The starting design is a nanobody modelled against a proteinase inhibitor I42 chagasin domain-containing protein from Rhodocyclales. All structures and changes in binding described here are computed, and none has been checked by experiment.

Target: MAMKRWFVVLGLASLLNGCAPSLFPVEMPVTASLSDSGGTASLIPYQPLVVRLPTNPSTGYVWSYTVTGDDVLRLDTVTGEAPAPDGMVGVPGLEVWSFRAQGTGRAVLTYIYARPWEKNTLPAKIFTLTVVVSPAR

Starting nanobody: QVQLVESGGGLVQSGDSLRLSCTASGRLSDFLLFGWYRQAPGKRRELVADIDFNGNTHYADSVKGRFTISRDNTKDTVYLQMNSLKPEDTAVYYCNALSFSDLKEYWGKGTQVTVSS

Computed backbone of the complex, before any changes:
Amino acid sequence: MAMKRWFVVLGLASLLNGCAPSLFPVEMPVTASLSDSGGTASLIPYQPLVVRLPTNPSTGYVWSYTVTGDDVLRLDTVTGEAPAPDGMVGVPGLEVWSFRAQGTGRAVLTYIYARPWEKNTLPAKIFTLTVVVSPAR
Amino acid sequence: QVQLVESGGGLVQSGDSLRLSCTASGRLSDFLLFGWYRQAPGKRRELVADIDFNGNTHYADSVKGRFTISRDNTKDTVYLQMNSLKPEDTAVYYCNALSFSDLKEYWGKGTQVTVSS
């Protein structure tokens, strides 16, 4: 069995592809930011989706989210990056939301940026993303 | 408490058109997202079309180019225009809304669409 020259490809870029699934290019995360709101992300099963959202916790605003539609996303982690301390007041940090695709189907990921105590007011920011998870070819 | 009421379903023939309406008891501006779902007997409920607060729309591949979702905030109504209907479009169609204040989903009771060959 000749391995179809996969070892040769690994040999050329041996540090990046081959027998280490975490290095496979087909599993690279799809990323989204506020500018992607109203758009679509296309995933295959187990592919990560990373949503990067600006946040300024000193304002009392927080991101809340839900997923509607098919059960095709699992939240793995939420991490934060504080704003740089070096000067400009009001420079936002980032929240990084890492999801993983599961199954196949379509869902809508919805975030609101709001103060929890301000009931019945419009959110300061709204983010929506349609997520389509299709079988790998 | 929000109520969503669907109307416009019925029995039609293949190739016909129908327009579904979903009227909210509150203001449409209280919601981030409206969706139309459908469920055929023995199948899971599937998302067919959705429209967000900003007017962005998305469609399932099986209906793309045939169905159009729209909203009229002055009438507190969301529409699904269904053209070139096929027997596989036969299902109960449900209106769904996602509130911005609590991120809760609200569902209508559904309206039957039957497409005969």

Residues are numbered sequentially along each chain, without an antibody numbering scheme. The binder lies across the target's strands and neighbouring loops. In CDR1, Leu32 rests on the target's Thr110, Ile112 and Ile126, and Leu33 on Val108. In CDR2, Asp52 hydrogen-bonds to the target's Thr128, and Phe53 meets Ile126. In CDR3, Leu98, Leu103 and Glu105 cover the target strand from Ser64 to Thr68, while Phe100 reaches the loop at Leu122 and Pro123. Each variant is compared with the template, the best design so far.

## Position 101

Mutating Ser101 to Lys greatly improves predicted binding. The CDR3 serine has no stable contact, whereas lysine grazes the target's Lys119 and Asn120, and the binder's Phe53 gains contact with Leu122. A longer reach toward this loop may help, though such light contacts hardly explain so large a gain. This variant becomes the template.

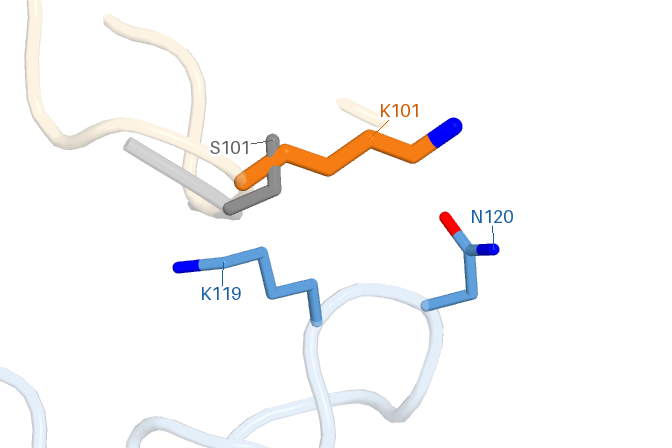
Ser101 to Lys beside the target's Lys119 and Asn120, with the old side chain gray, the new one orange and target residues blue. Here and below, any dashes link polar atoms that lie close in one sampled model; some don't hold up in repeat predictions, and the text doesn't count them.

## Positions 33, 53 and 100

Together, Leu33 to Ile, Phe53 to Trp and Phe100 to Met score far below the template. The original residues cover the target's Val108, Ile126 and the loop from Thr121 to Pro123. The variant cannot be placed reliably, so the loss cannot be traced to one mutation.

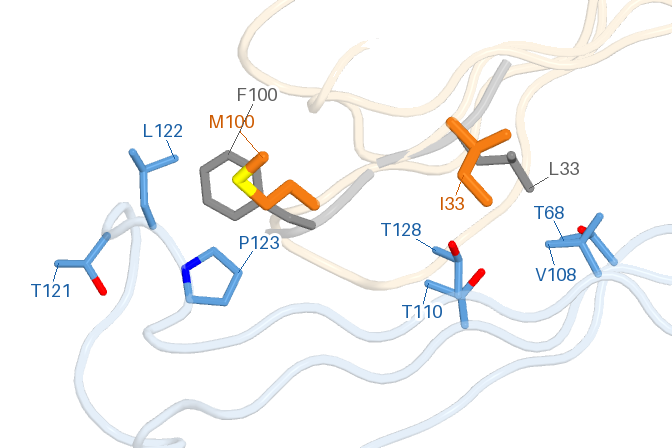
Phe100 to Met and Leu33 to Ile, with target residues including Val108, Leu122 and Pro123.

## Positions 102 and 105

Asp102 to Gly with Glu105 to Gln is expected to hurt. Position 102 makes no lasting contact either way, and glutamine lies against the target's Thr68 as glutamate does. Elsewhere, the binder's Leu32 loses Ile112 and Ile126, and Phe53 loses Leu122, although Phe100 gains Ile126. Glycine may loosen CDR3, but its effect is not isolated.

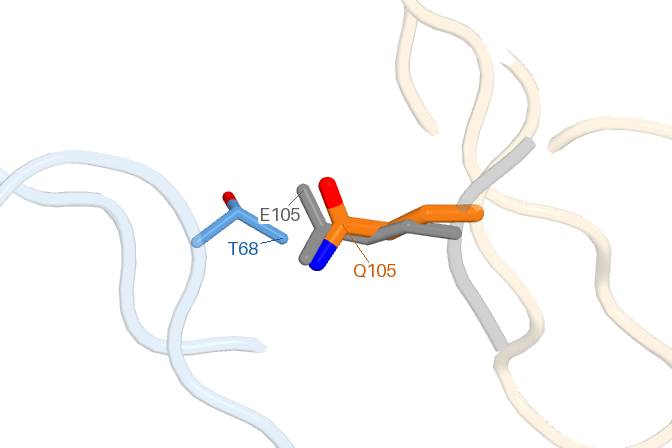
Glu105 to Gln beside the target's Thr68.

## Positions 52, 100 and 102

Combining Asp52 to Leu, Phe100 to Met and Asp102 to Gly is predicted to be very damaging. Leucine trades a hydrogen bond to the target's Thr128 for packing on Val108, methionine exchanges Thr121 for Ile126, and glycine only brushes Ile112 and Lys119. The binder's Leu32, Phe53 and Asn56 also lose contacts. Any of these changes could contribute.

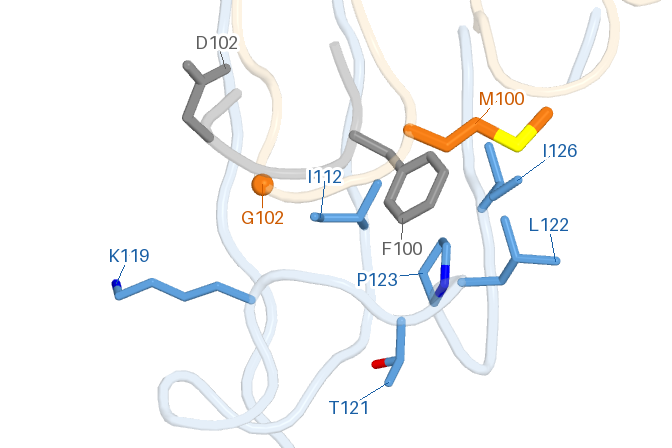
Phe100 to Met and Asp102 to Gly, with target residues including Ile112, Lys119 and Leu122.

## Position 32

Leu32 to Ile leaves predicted binding essentially unchanged. Isoleucine keeps the target's Thr110 and Ile112 but gives up Ile126, suggesting that an aliphatic side chain of the same size serves this patch about equally well. The template keeps leucine.

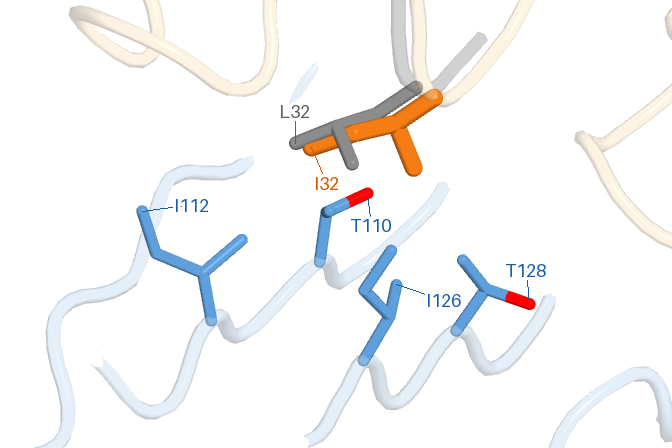
Leu32 to Ile among the target's Thr110, Ile112, Ile126 and Thr128.

## Position 32 again

With Leu32 to Phe, predicted binding is sharply reduced. Leucine fits against the target's Thr110, Ile112 and Ile126, while the phenylalanine variant has no dependable pose. Since isoleucine is tolerated, the larger, rigid ring probably crowds the site.

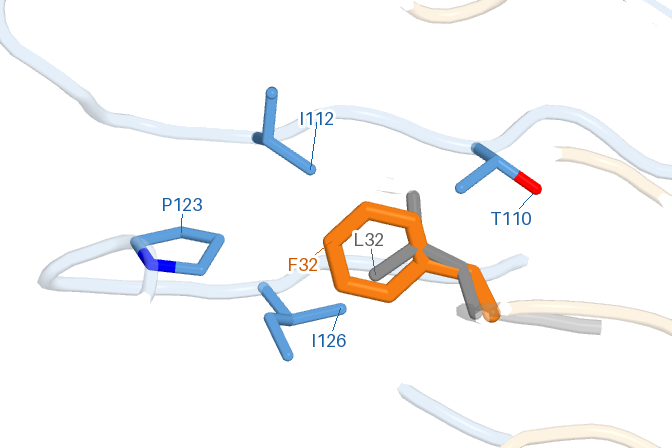
Leu32 to Phe near the target's Thr110, Ile112 and Ile126.

## Positions 53, 100 and 101

The combination of Phe53 to Trp, Phe100 to Met and Lys101 to Phe is expected to enhance affinity. Tryptophan covers the target's Ile126 and Thr128, leaving Leu122, and methionine retains only Pro123. Phenylalanine lies along Asn120, Thr121 and Leu122, plausibly burying more of the loop than lysine does.

The pose shifts: the binder's Asp50 forms a salt bridge with the target's Arg106, and His58 settles against that arginine. Meanwhile the binder's Leu32 loses Thr110 and Ile112, and Tyr37 loses its hydrogen bond to the Gly69 backbone. The mutations share the credit, and all enter the new template.

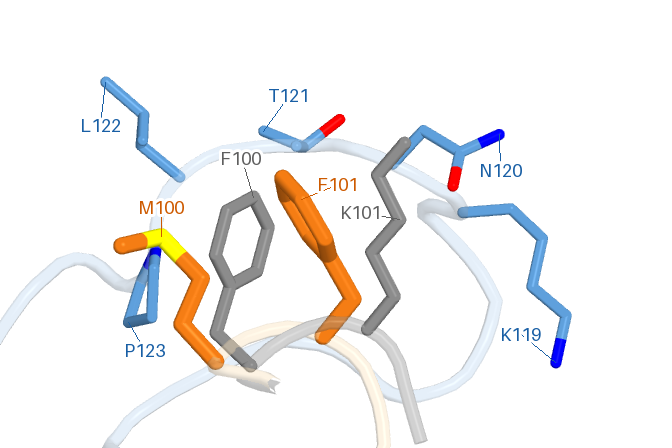
Phe100 to Met and Lys101 to Phe along the target loop from Lys119 to Pro123.

## Positions 33, 98 and 103

A variant carrying Leu33 to Phe, Leu98 to Pro and Leu103 to Val scores far below the template. These leucines cover the target's Val108, Thr110, Ile112 and the Ser64 to Thr68 strand. No trustworthy pose emerges, so added bulk, a constrained backbone and shorter reach all remain possible causes.

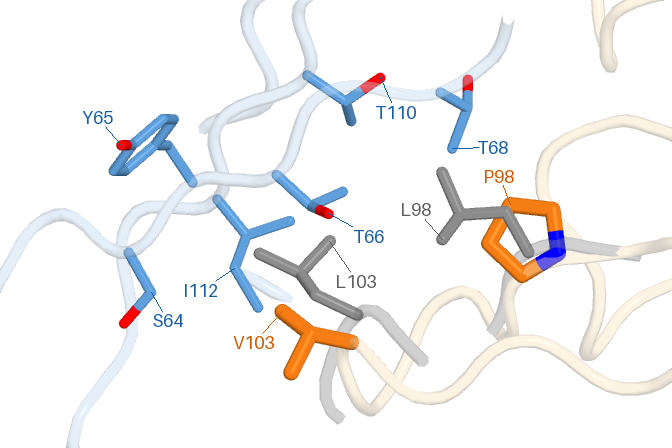
Leu103 to Val and Leu98 to Pro, laid onto the earlier design's pose, near the target's Tyr65, Thr66, Thr68 and Ile112.

## Position 54

Asn54 to Glu is predicted to be tolerated, with no real gain. Neither side chain holds a contact with the target from this CDR2 position, so the added charge presumably stays in solvent. The template is retained.

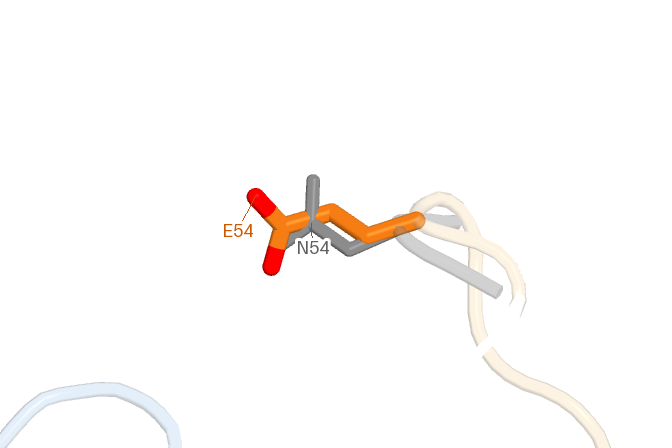
Asn54 to Glu, with no target residue close enough to be drawn.

## Position 52

On its own, Asp52 to Leu is expected to reduce affinity. Aspartate has no steady contact in this template, and leucine only skims the target's Arg106, Val108 and Thr130. The binder's Asn56 gains a hydrogen bond to the Gly38 backbone, so the contacts leave the loss unexplained.

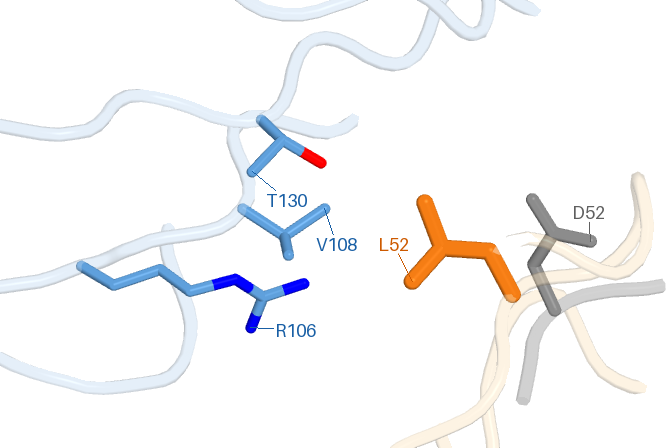
Asp52 to Leu near the target's Arg106, Val108 and Thr130.

## Positions 52 and 54

Pairing Asp52 to Leu with Asn54 to Glu improves predicted binding. Leucine now packs against the target's Val108, and glutamate hydrogen-bonds to Ser37, Thr128 and the Gly38 backbone. The binder's Leu32 also regains Thr110.

Neither mutation helps alone, so the benefit belongs to the pair. Perhaps leucine seats CDR2 where glutamate can reach the target's hydroxyl groups, while removing the nearby aspartate avoids repulsion between acids. Both pass into the template.

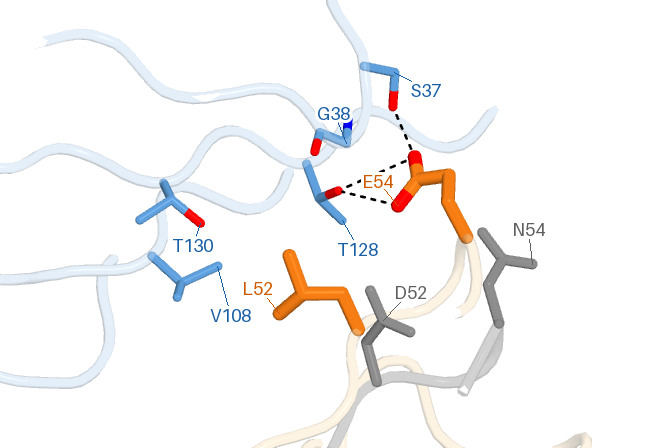
Asn54 to Glu and Asp52 to Leu, with target residues including Ser37, Gly38, Val108 and Thr128.

## Positions 54, 101 and 103

Glu54 to Asp, Phe101 to Asn and Leu103 to Val are together expected to hurt badly. Each shortens a side chain that reaches the target, around Ser37, Asn120 and Tyr65 respectively. Lost reach is a plausible cause, but the pose is too uncertain to confirm it.

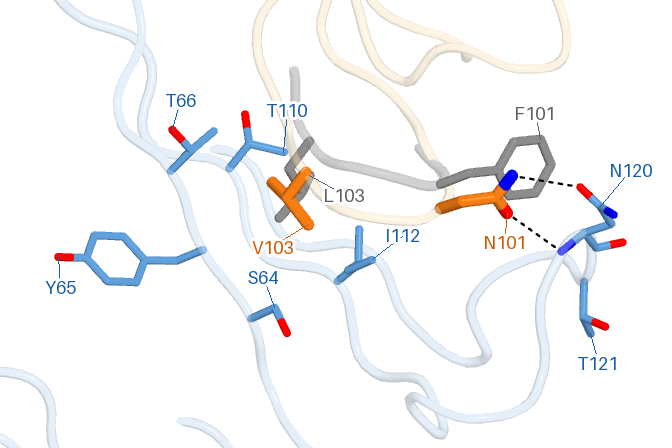
Leu103 to Val and Phe101 to Asn, with target residues including Tyr65, Ile112, Asn120 and Thr121.

## Positions 58 and 105

His58 to Asn with Glu105 to Gln scores level with the template and is not adopted. Asparagine has only a glancing contact with the target's Arg106, while glutamine keeps Thr68. The binder's Asp50 loses its salt bridge, among other losses, but renewed contacts from Tyr37 to Gly69 and Phe101 to Leu122 may compensate.

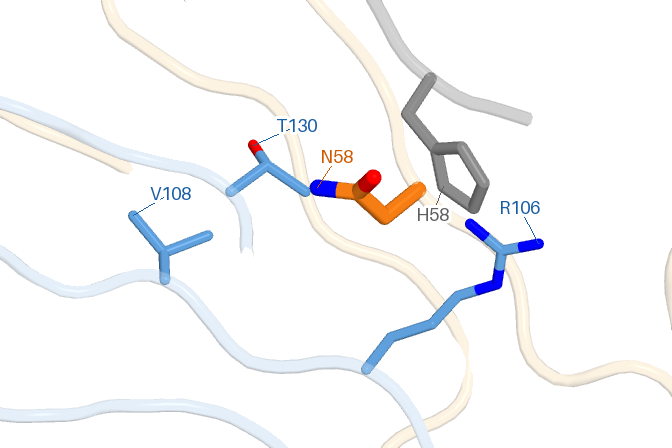
His58 to Asn near the target's Arg106, Val108 and Thr130.

## Position 58

Taken alone, His58 to Asn is predicted to be damaging. Asparagine still lies against the target's Arg106, but the binder's Glu54 loses its hydrogen bond to the Gly38 backbone. The histidine ring may support CDR2 better, although the preceding variant suggests that this depends on context.

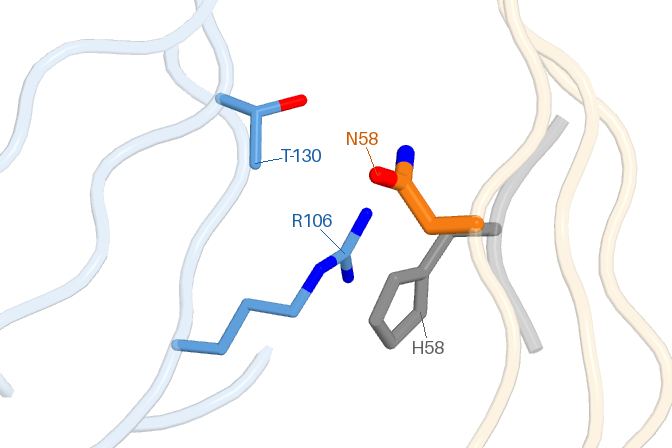
His58 to Asn beside the target's Arg106 and Thr130.

## Positions 33 and 58

Predicted binding is reduced by Leu33 to Ile with His58 to Asn. Contacts with the target's Val108 and Arg106 persist, so they do not explain the drop. Asparagine alone gives a similar outcome, and isoleucine offers no evident rescue.

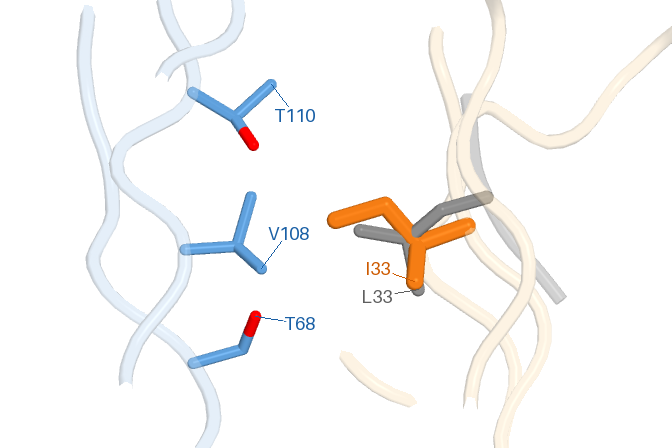
Leu33 to Ile near the target's Thr68, Val108 and Thr110.

## Positions 32 and 105

Leu32 to Ile with Glu105 to Gln makes little difference to predicted binding. Isoleucine preserves contact with the target's Thr110 and Ile126, and glutamine with Thr68, suggesting that the charge at 105 is dispensable. The template stands.

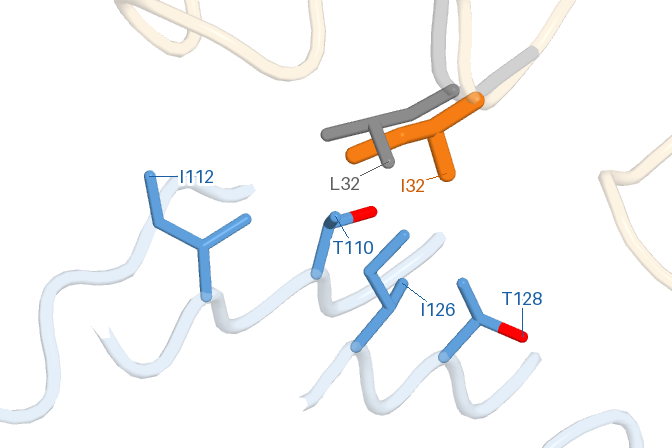
Leu32 to Ile against the target's Thr110, Ile112, Ile126 and Thr128.

## Positions 33, 52 and 98

Leu33 to Ile, Leu52 to Thr and Leu98 to Val are jointly expected to reduce affinity greatly. Isoleucine keeps the target's Val108, but threonine leaves it, and valine loses Thr110 and scarcely reaches Thr66 and Thr68. The binder's His58 also leaves Arg106. The shorter side chains probably cover the strands poorly, though no mutation is isolated.

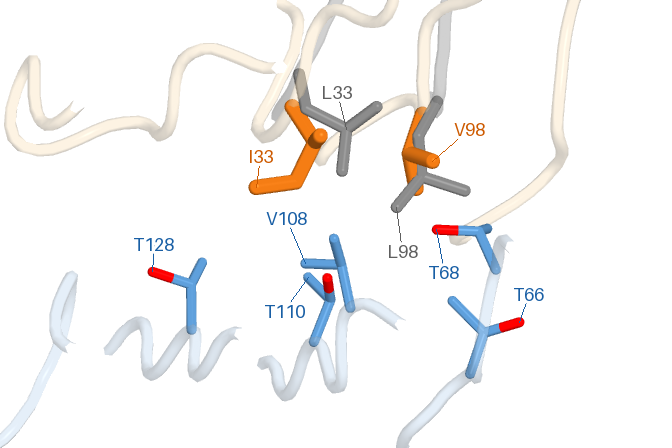
Leu98 to Val and Leu33 to Ile, with target residues including Thr66, Thr68, Val108 and Thr110.

## What the target favors

The best design differs from the start by Asp52 to Leu, Phe53 to Trp, Asn54 to Glu, Phe100 to Met and Ser101 to Phe. Its interface is modelled with confidence, and its predicted binding is far better.

Final nanobody: QVQLVESGGGLVQSGDSLRLSCTASGRLSDFLLFGWYRQAPGKRRELVADILWEGNTHYADSVKGRFTISRDNTKDTVYLQMNSLKPEDTAVYYCNALSMFDLKEYWGKGTQVTVSS

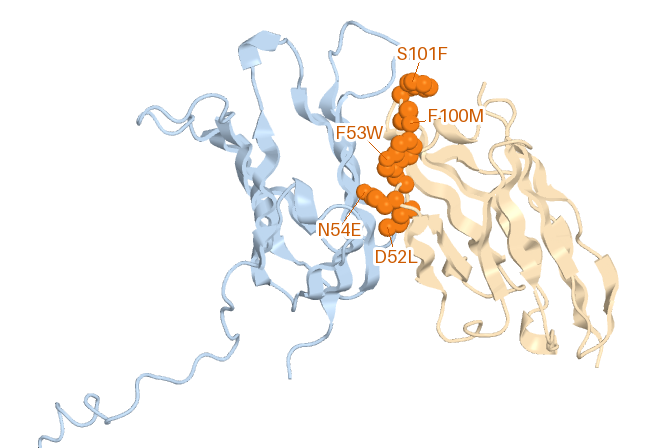
The whole final complex, with the target pale blue, the binder pale orange and side chains that differ from the start as orange spheres.

The predictions favor aliphatic cover for the target's strands, where threonine methyl groups join valine and isoleucine in a fairly nonpolar surface. The binder's leucines at 32, 33, 98 and 103 supply it, and isoleucine also serves at 32. The binder's Trp53, Met100 and Phe101, favored as a group, cover the target's Ile126 and the loop from Asn120 to Pro123.

Polar recognition lies in CDR2. The binder's Glu54 bonds to the target's Ser37, Gly38 and Thr128, but is favored only together with Leu52 on Val108. The binder's Asp50 and His58 meet the target's Arg106 with a negative charge and a ring.

The predictions argue against phenylalanine at binder position 32 and asparagine alone at 58. On the weaker evidence of combined mutations, they also disfavor glycine at 102, replacing Leu33, and shortening the side chains at 52, 54, 98, 101 or 103.